Client: How does a binder cover exposed hydrophobic side chains on a helical surface while accommodating the charged residues among them? That is the problem at this site on a ribbon-helix-helix CopG domain-containing protein from Alphaproteobacteria.

The target is: MATHTQPKPSTLSQRKRAKAQSEQGYKRMSMALSPKAVEIVERVKASKGFTSREAAINAILERIGDDMFLQQEFLAVSG

The starting minibinder, 77 residues long, is: MSRVERRFKSEHMDALIVMAALDPKSKDYKRLKKLAREARRAMELYKNGEMSEEEADKIIDKLARETDRIFEREFGQ

Modelled complex:
Amino acid sequence: MATHTQPKPSTLSQRKRAKAQSEQGYKRMSMALSPKAVEIVERVKASKGFTSREAAINAILERIGDDMFLQQEFLAVSG
Amino acid sequence: MSRVERRFKSEHMDALIVMAALDPKSKDYKRLKKLAREARRAMELYKNGEMSEEEADKIIDKLARETDRIFEREFGQ
């Protein structure tokens, strides 16, 4: 009789999934940022305790993506 | 594109980015949301010839000053 029990997912399994998501979901881009944009990113990074500028930028962009008002406003001015 | 339109886009963008770093339920977020809406409406009126450059600048000034004040309070020092 086959057991119905799968190997328990472990912290290792969760780490593998997180790693795969990071590797598949991250795209590297080169960009130049205005001095004001750099100031904003650096201050947000410091205030919120992000480990990198990339993390701060991603958090900002993801928040915009999760906020219907911000999405609408960015679309309204991107002509 | 006019000077005031370029200014609006820059200040509006700054405000939206600051808002993205704020709690959506906070007073600061709601205040910037209101001012950002007012500035965009003013820009629409300016582009339609229904608002002067001076009037539009004042509304953009208000958004810019409040954005800077909130940013410094939340993320400065």

Consultant: All structures and binding effects here are computed, not measured. Each mutant carries edits to the best binder so far, which I call the parent sequence.

Client: What does E72D do in the binder's third helix?

Consultant: Predicted stability is about the same, so the parent sequence stays. The shorter aspartate keeps the salt bridge to target Arg43 and avoids the like charge of target Glu39, without evident benefit.

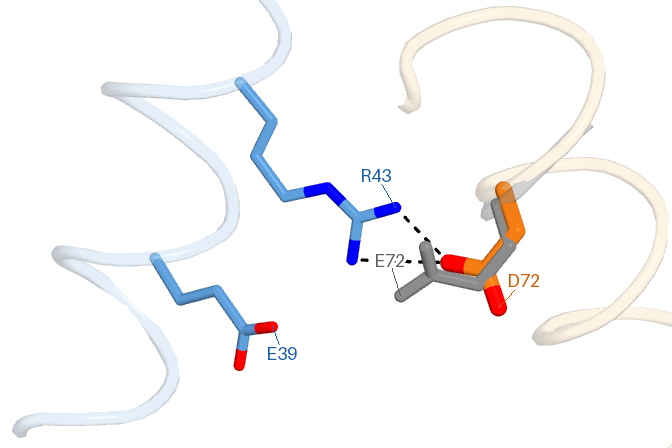
E72D beside target Glu39 and Arg43, with the old side chain gray, the new one orange and target residues blue. Only one of the repeated predictions is pictured each time, with dashes for its possible hydrogen bonds; some don't hold up in repeat predictions, and the text doesn't count them.

Client: And H12K with M19Y, in the first helix?

Consultant: The pair is predicted to destabilize the complex and is dropped. Binder His12 hydrogen-bonds to target Glu73, while binder Met19 lies against target Phe69 and Leu70. The mutant cannot be placed reliably, so its contacts are unknown.

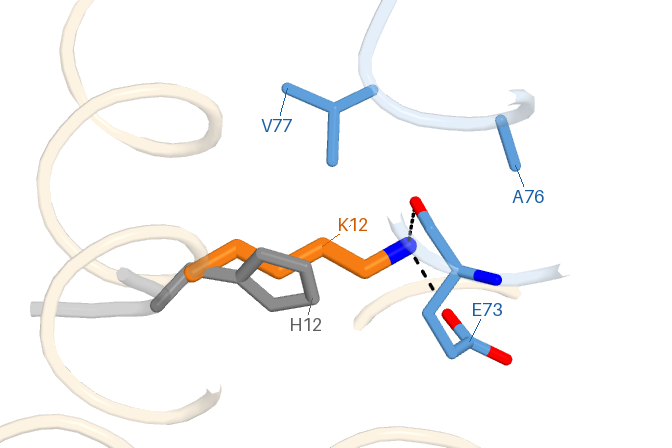
H12K with target Glu73, Ala76 and Val77.

Client: What about F75Y, in the C-terminal loop?

Consultant: It leaves predicted stability essentially unchanged and is not kept. Tyrosine retains phenylalanine's contacts with target Arg43 and Ser47 and also reaches Lys48. This polar edge seems to tolerate a hydroxyl without rewarding it.

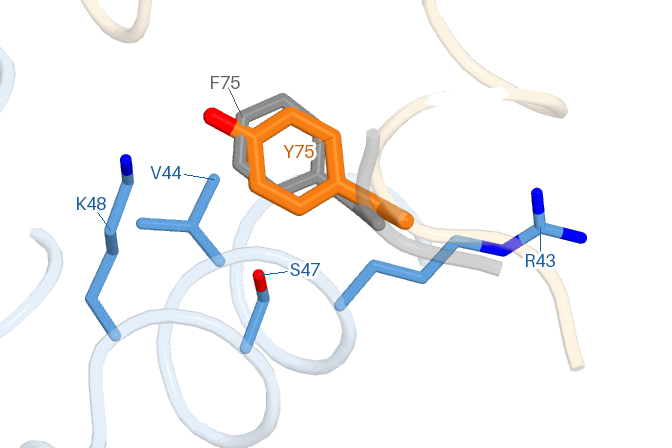
F75Y with target Arg43, Val44, Ser47 and Lys48.

Client: How about K9G in the first helix and Y29K in the second?

Consultant: Together they are predicted to destabilize the complex, and neither is kept. No dependable pose emerges. Binder Lys9 only grazes target Val77, but glycine may weaken the helix, and replacing binder Tyr29 removes the hydroxyl available to bond with target Asp67.

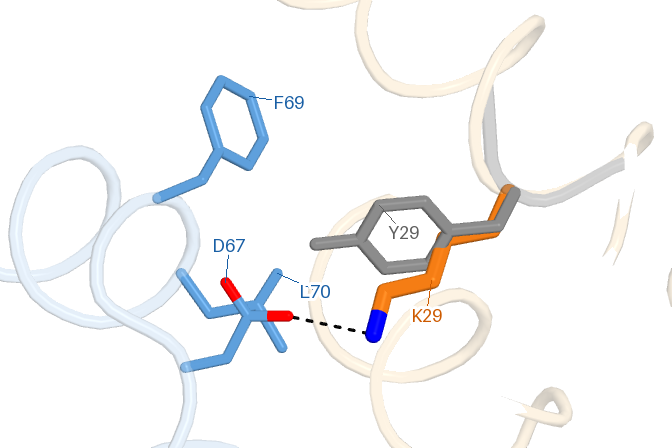
Y29K with target Asp67, Phe69 and Leu70.

Client: Suppose the first helix takes I17F and A20R?

Consultant: That is predicted to destabilize the complex, so the parent sequence stands. Binder Ile17 rests on target Ile40, and binder Ala20 on target Arg63 and Ile64. Larger side chains may not fit, although the mutant's arrangement is too uncertain to confirm crowding.

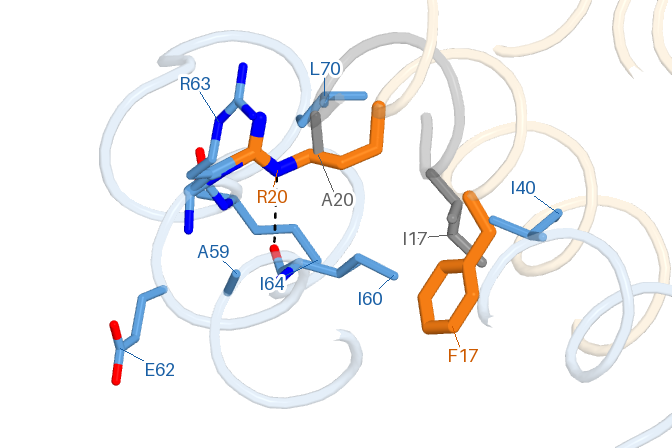
I17F and A20R among target Ile40, Ile60, Arg63 and Ile64.

Client: What happens with P24I, in a loop, plus E72S?

Consultant: The prediction hardly moves, and neither edit is adopted. Binder residue 24 only brushes the target either way. Serine gives up the salt bridge to target Arg43 but also the repulsion from target Glu39, which may offset each other.

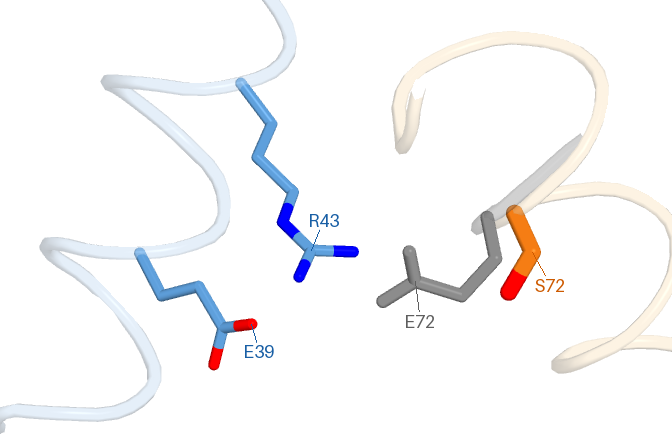
E72S beside target Glu39 and Arg43.

Client: And A36V in the second helix with F71L in the third?

Consultant: This mutant is predicted to stabilize the complex greatly and becomes the parent sequence. Where alanine scarcely reaches target Phe69, valine sits against both Phe69 and Glu73, plausibly filling a gap. Leucine keeps phenylalanine's contacts with target Ile40 and Arg43. Meanwhile, binder Asp14 trades its salt bridge to target Lys36 for contact with Ile40. Neither edit can be credited alone.

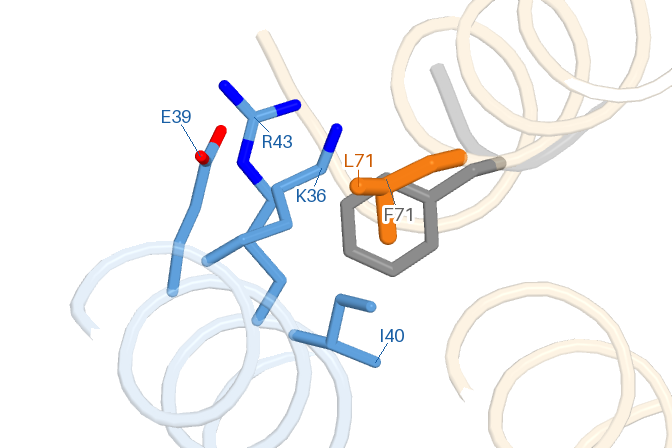
F71L with target Lys36, Glu39, Ile40 and Arg43.

Client: What do K33F and R40K do in the second helix?

Consultant: They are predicted to destabilize the complex severely and are discarded. Binder Lys33 lies against target Phe69, and binder Arg40 forms a salt bridge with target Glu73. Lysine keeps arginine's charge but perhaps lacks the necessary reach; without a reliable pose, the cause stays open.

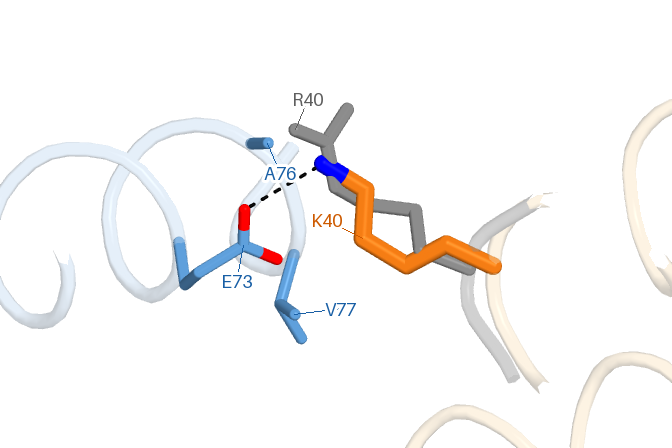
R40K with target Glu73, Ala76 and Val77.

Client: And D14H alone, in the first helix?

Consultant: It is predicted to destabilize the complex, so aspartate stays. Histidine keeps the contact with target Ile40 and adds Lys36, so packing does not explain the result. Losing a negative charge near that lysine might.

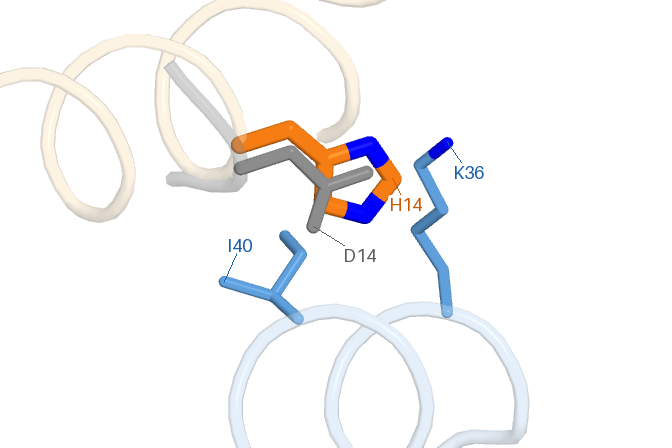
D14H beside target Lys36 and Ile40.

Client: How does H12F fare with I60V, in the third helix?

Consultant: These edits are predicted to destabilize the complex and are left behind. Phenylalanine still lies against target Glu73 and Val77 but cannot make histidine's hydrogen bond to Glu73, a plausible cost. Binder residue 60 has no lasting target contact either way, though it could affect the fold.

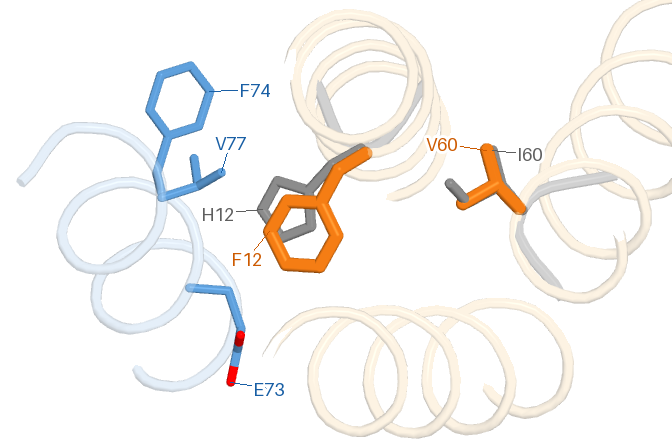
H12F and I60V, with target Glu73, Phe74 and Val77.

Client: What about F8L, early in the first helix?

Consultant: Leucine there is predicted to destabilize the complex, so phenylalanine remains. The ring rests on target Val77, whereas the smaller leucine makes no steady contact, apparently falling short.

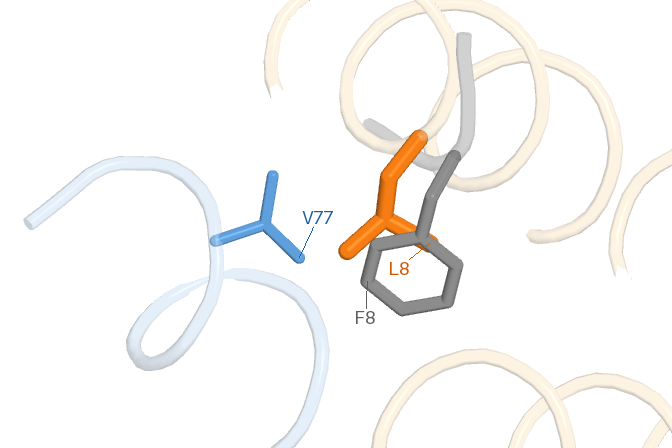
F8L near target Val77.

Client: And I17M with L22Y, in the loop after that helix?

Consultant: The combination is predicted to destabilize the complex and is not retained. Methionine keeps isoleucine's contacts with target Ile40 and Ile60. Binder Tyr22 and Ala20 gain backbone hydrogen bonds with target Arg63, and binder Asp14 regains its salt bridge. However, binder Ala21 leaves target Val44, so poorer packing may outweigh those polar gains.

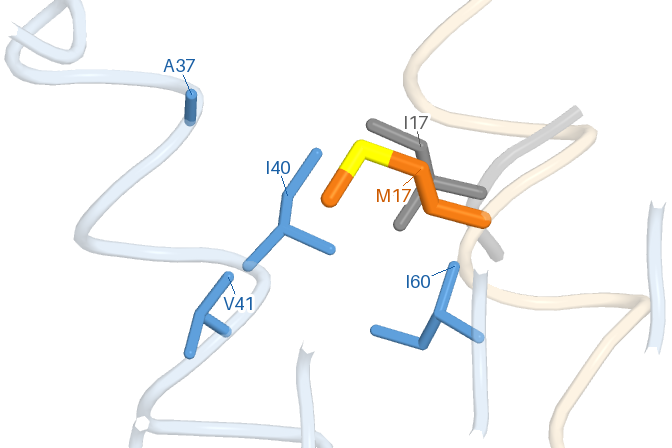
I17M among target Ala37, Ile40, Val41 and Ile60.

Client: What comes of H12Y with D14E?

Consultant: They are predicted to destabilize the complex sharply, and both are dropped. In the parent sequence, histidine bonds to target Glu73 and aspartate touches target Ile40. Both replacements are longer and may disturb that fit, but no trustworthy pose shows how.

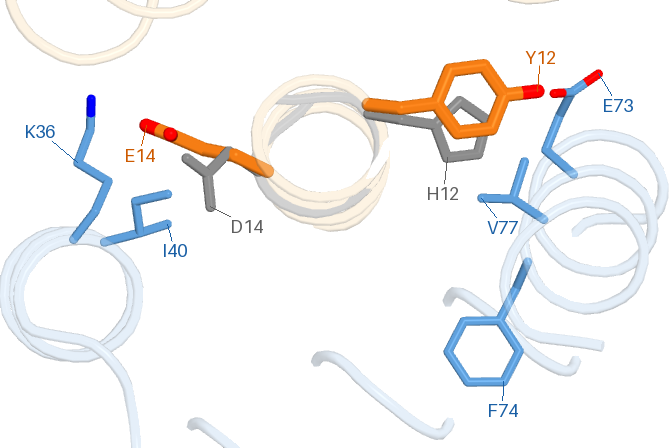
H12Y and D14E laid onto the parent sequence's pose, with target Lys36, Ile40, Glu73, Phe74 and Val77.

Client: And L16I with A20K, both in the first helix?

Consultant: This mutant is predicted to destabilize the complex strongly and is set aside. Binder Leu16 meets target Leu70, Glu73 and Phe74, while binder Ala20 nestles against target Ile60 and Arg63. The new contacts are unresolved, but both mutants with a long cation at position 20 fare poorly, suggesting limited room or repulsion from Arg63. Neither isolates that edit.

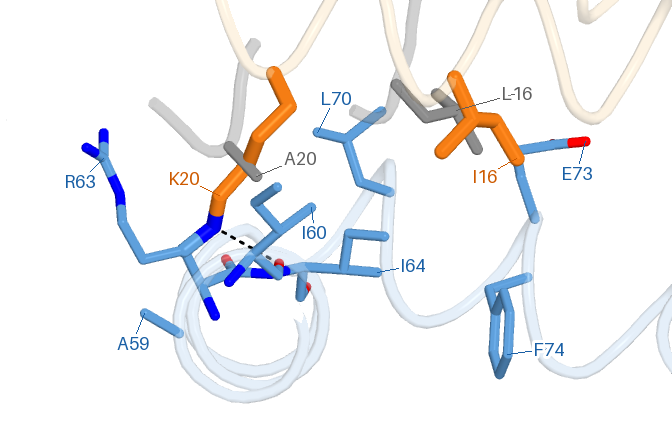
L16I and A20K with target Ile60, Arg63, Leu70, Glu73 and Phe74.

Client: What does F75M do?

Consultant: It is predicted to destabilize the complex and is not kept. Methionine holds on to target Arg43 but loses Ser47, and polar contacts gained elsewhere do not compensate. Since tyrosine is tolerated, a broad aromatic ring seems to suit this position.

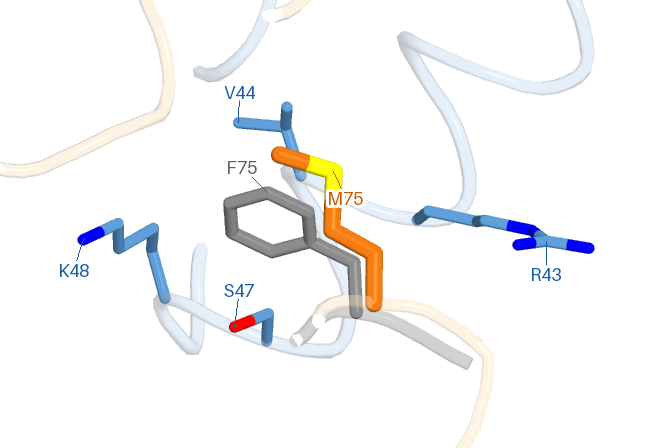
F75M with target Arg43, Val44, Ser47 and Lys48.

Client: How about V18L, in the first helix?

Consultant: This edit is predicted to stabilize the complex and joins the parent sequence. Like valine, leucine touches target Ile40, but its longer reach may adjust the neighboring fit. Binder Glu11 gains a salt bridge to target Lys36, binder Asp14 leaves target Ile40 to hydrogen-bond with Ser34, and binder Leu71 reaches target Glu39.

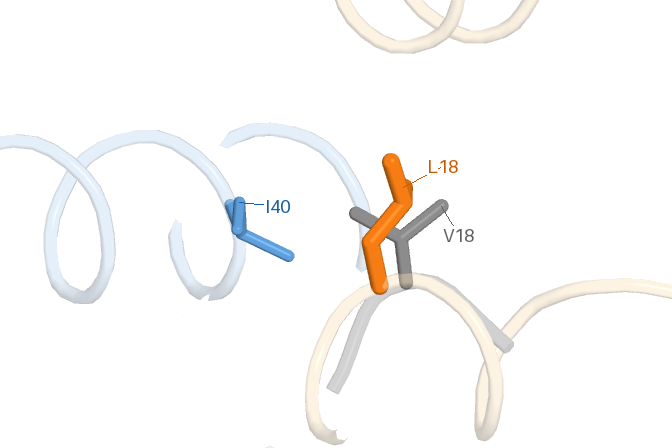
V18L beside target Ile40.

Client: And A21G, at that helix's end, with V36K?

Consultant: The pair is predicted to destabilize the complex heavily, so neither carries forward. No clear binding arrangement remains. Glycine removes the methyl group touching target Val44, and lysine may fit poorly where valine meets target Phe69 and Glu73, despite the favorable charge.

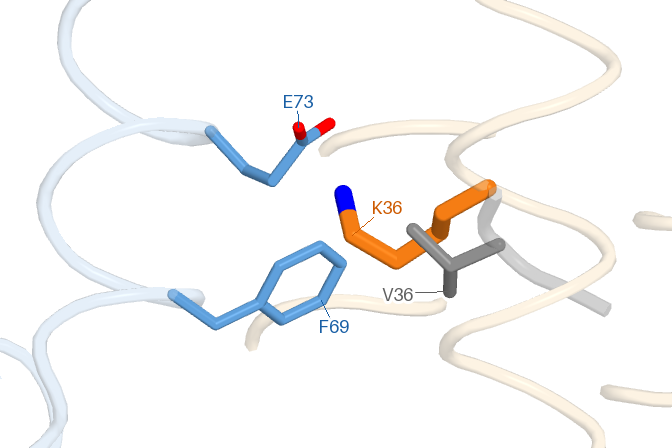
V36K beside target Phe69 and Glu73.

Client: What about K9Q with R40V?

Consultant: These are predicted to destabilize the complex greatly and are dropped. Valine cannot form arginine's salt bridge and only skims target Glu73. Glutamine loses lysine's contact with target Val77, and binder Phe8 lets go of it too, suggesting that this end of the interface loosens.

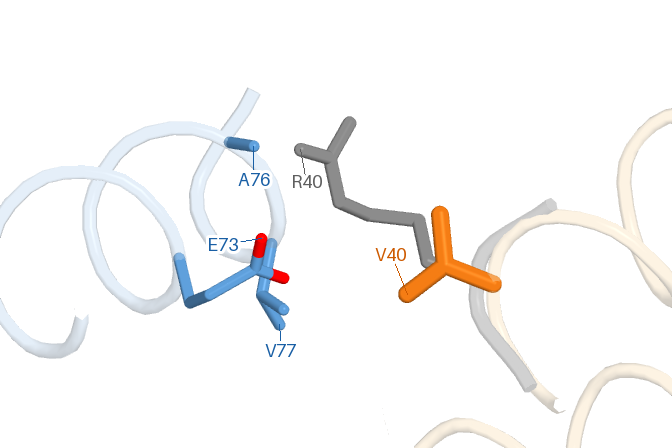
R40V with target Glu73, Ala76 and Val77.

Client: And E72D together with G76P, in the C-terminal loop?

Consultant: This mutant is predicted to stabilize the complex greatly and becomes the parent sequence. Glutamate by now only grazes target Arg43, whereas aspartate forms a salt bridge with it. Proline, like glycine, hardly touches the target, but binder Phe75 gains a backbone hydrogen bond with target Arg43 and contact with Lys48. Proline may stiffen the loop, though E72D's earlier neutral result comes from a different parent sequence and cannot settle the credit.

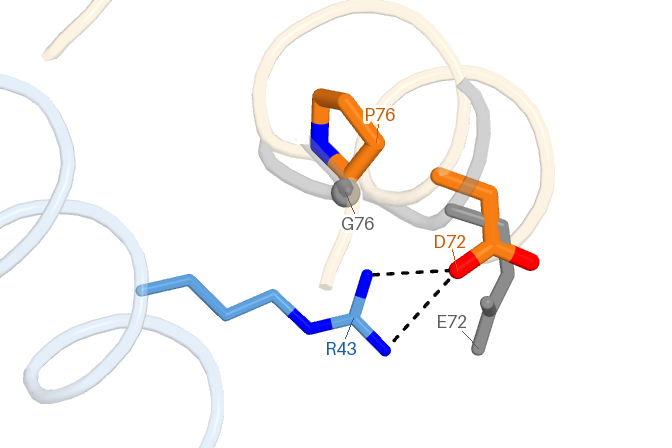
E72D and G76P beside target Arg43.

Client: Which design is best overall?

Consultant: That one, carrying V18L, A36V, F71L, E72D and G76P. It is predicted to form a far more stable complex than the start, with a confidently modelled interface.

Its sequence is: MSRVERRFKSEHMDALILMAALDPKSKDYKRLKKLVREARRAMELYKNGEMSEEEADKIIDKLARETDRILDREFPQ

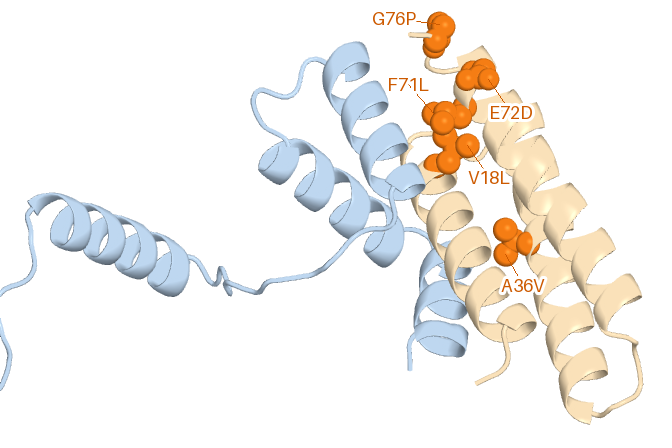
The whole final complex, with the target pale blue, the binder pale orange and side chains that differ from the start as orange spheres.

Client: So what does this target want from a binder?

Consultant: The predictions favor well-fitted aliphatic side chains: binder Ile17, Leu18 and Leu71 around target Ile40, binder Leu16 against target Phe74, and binder Val36 against target Phe69. Alanine seems to suit binder positions 20 and 21, and aromatic rings positions 8 and 75. The target's charges appear to want specific partners, with binder His12 and Arg40 serving target Glu73, and binder Asp72, alongside Pro76, serving target Arg43.

The predictions argue against long cations at binder positions 20 and 36, losing either aromatic ring, or replacing binder His12, Asp14 or Arg40, although much of that evidence comes from paired edits.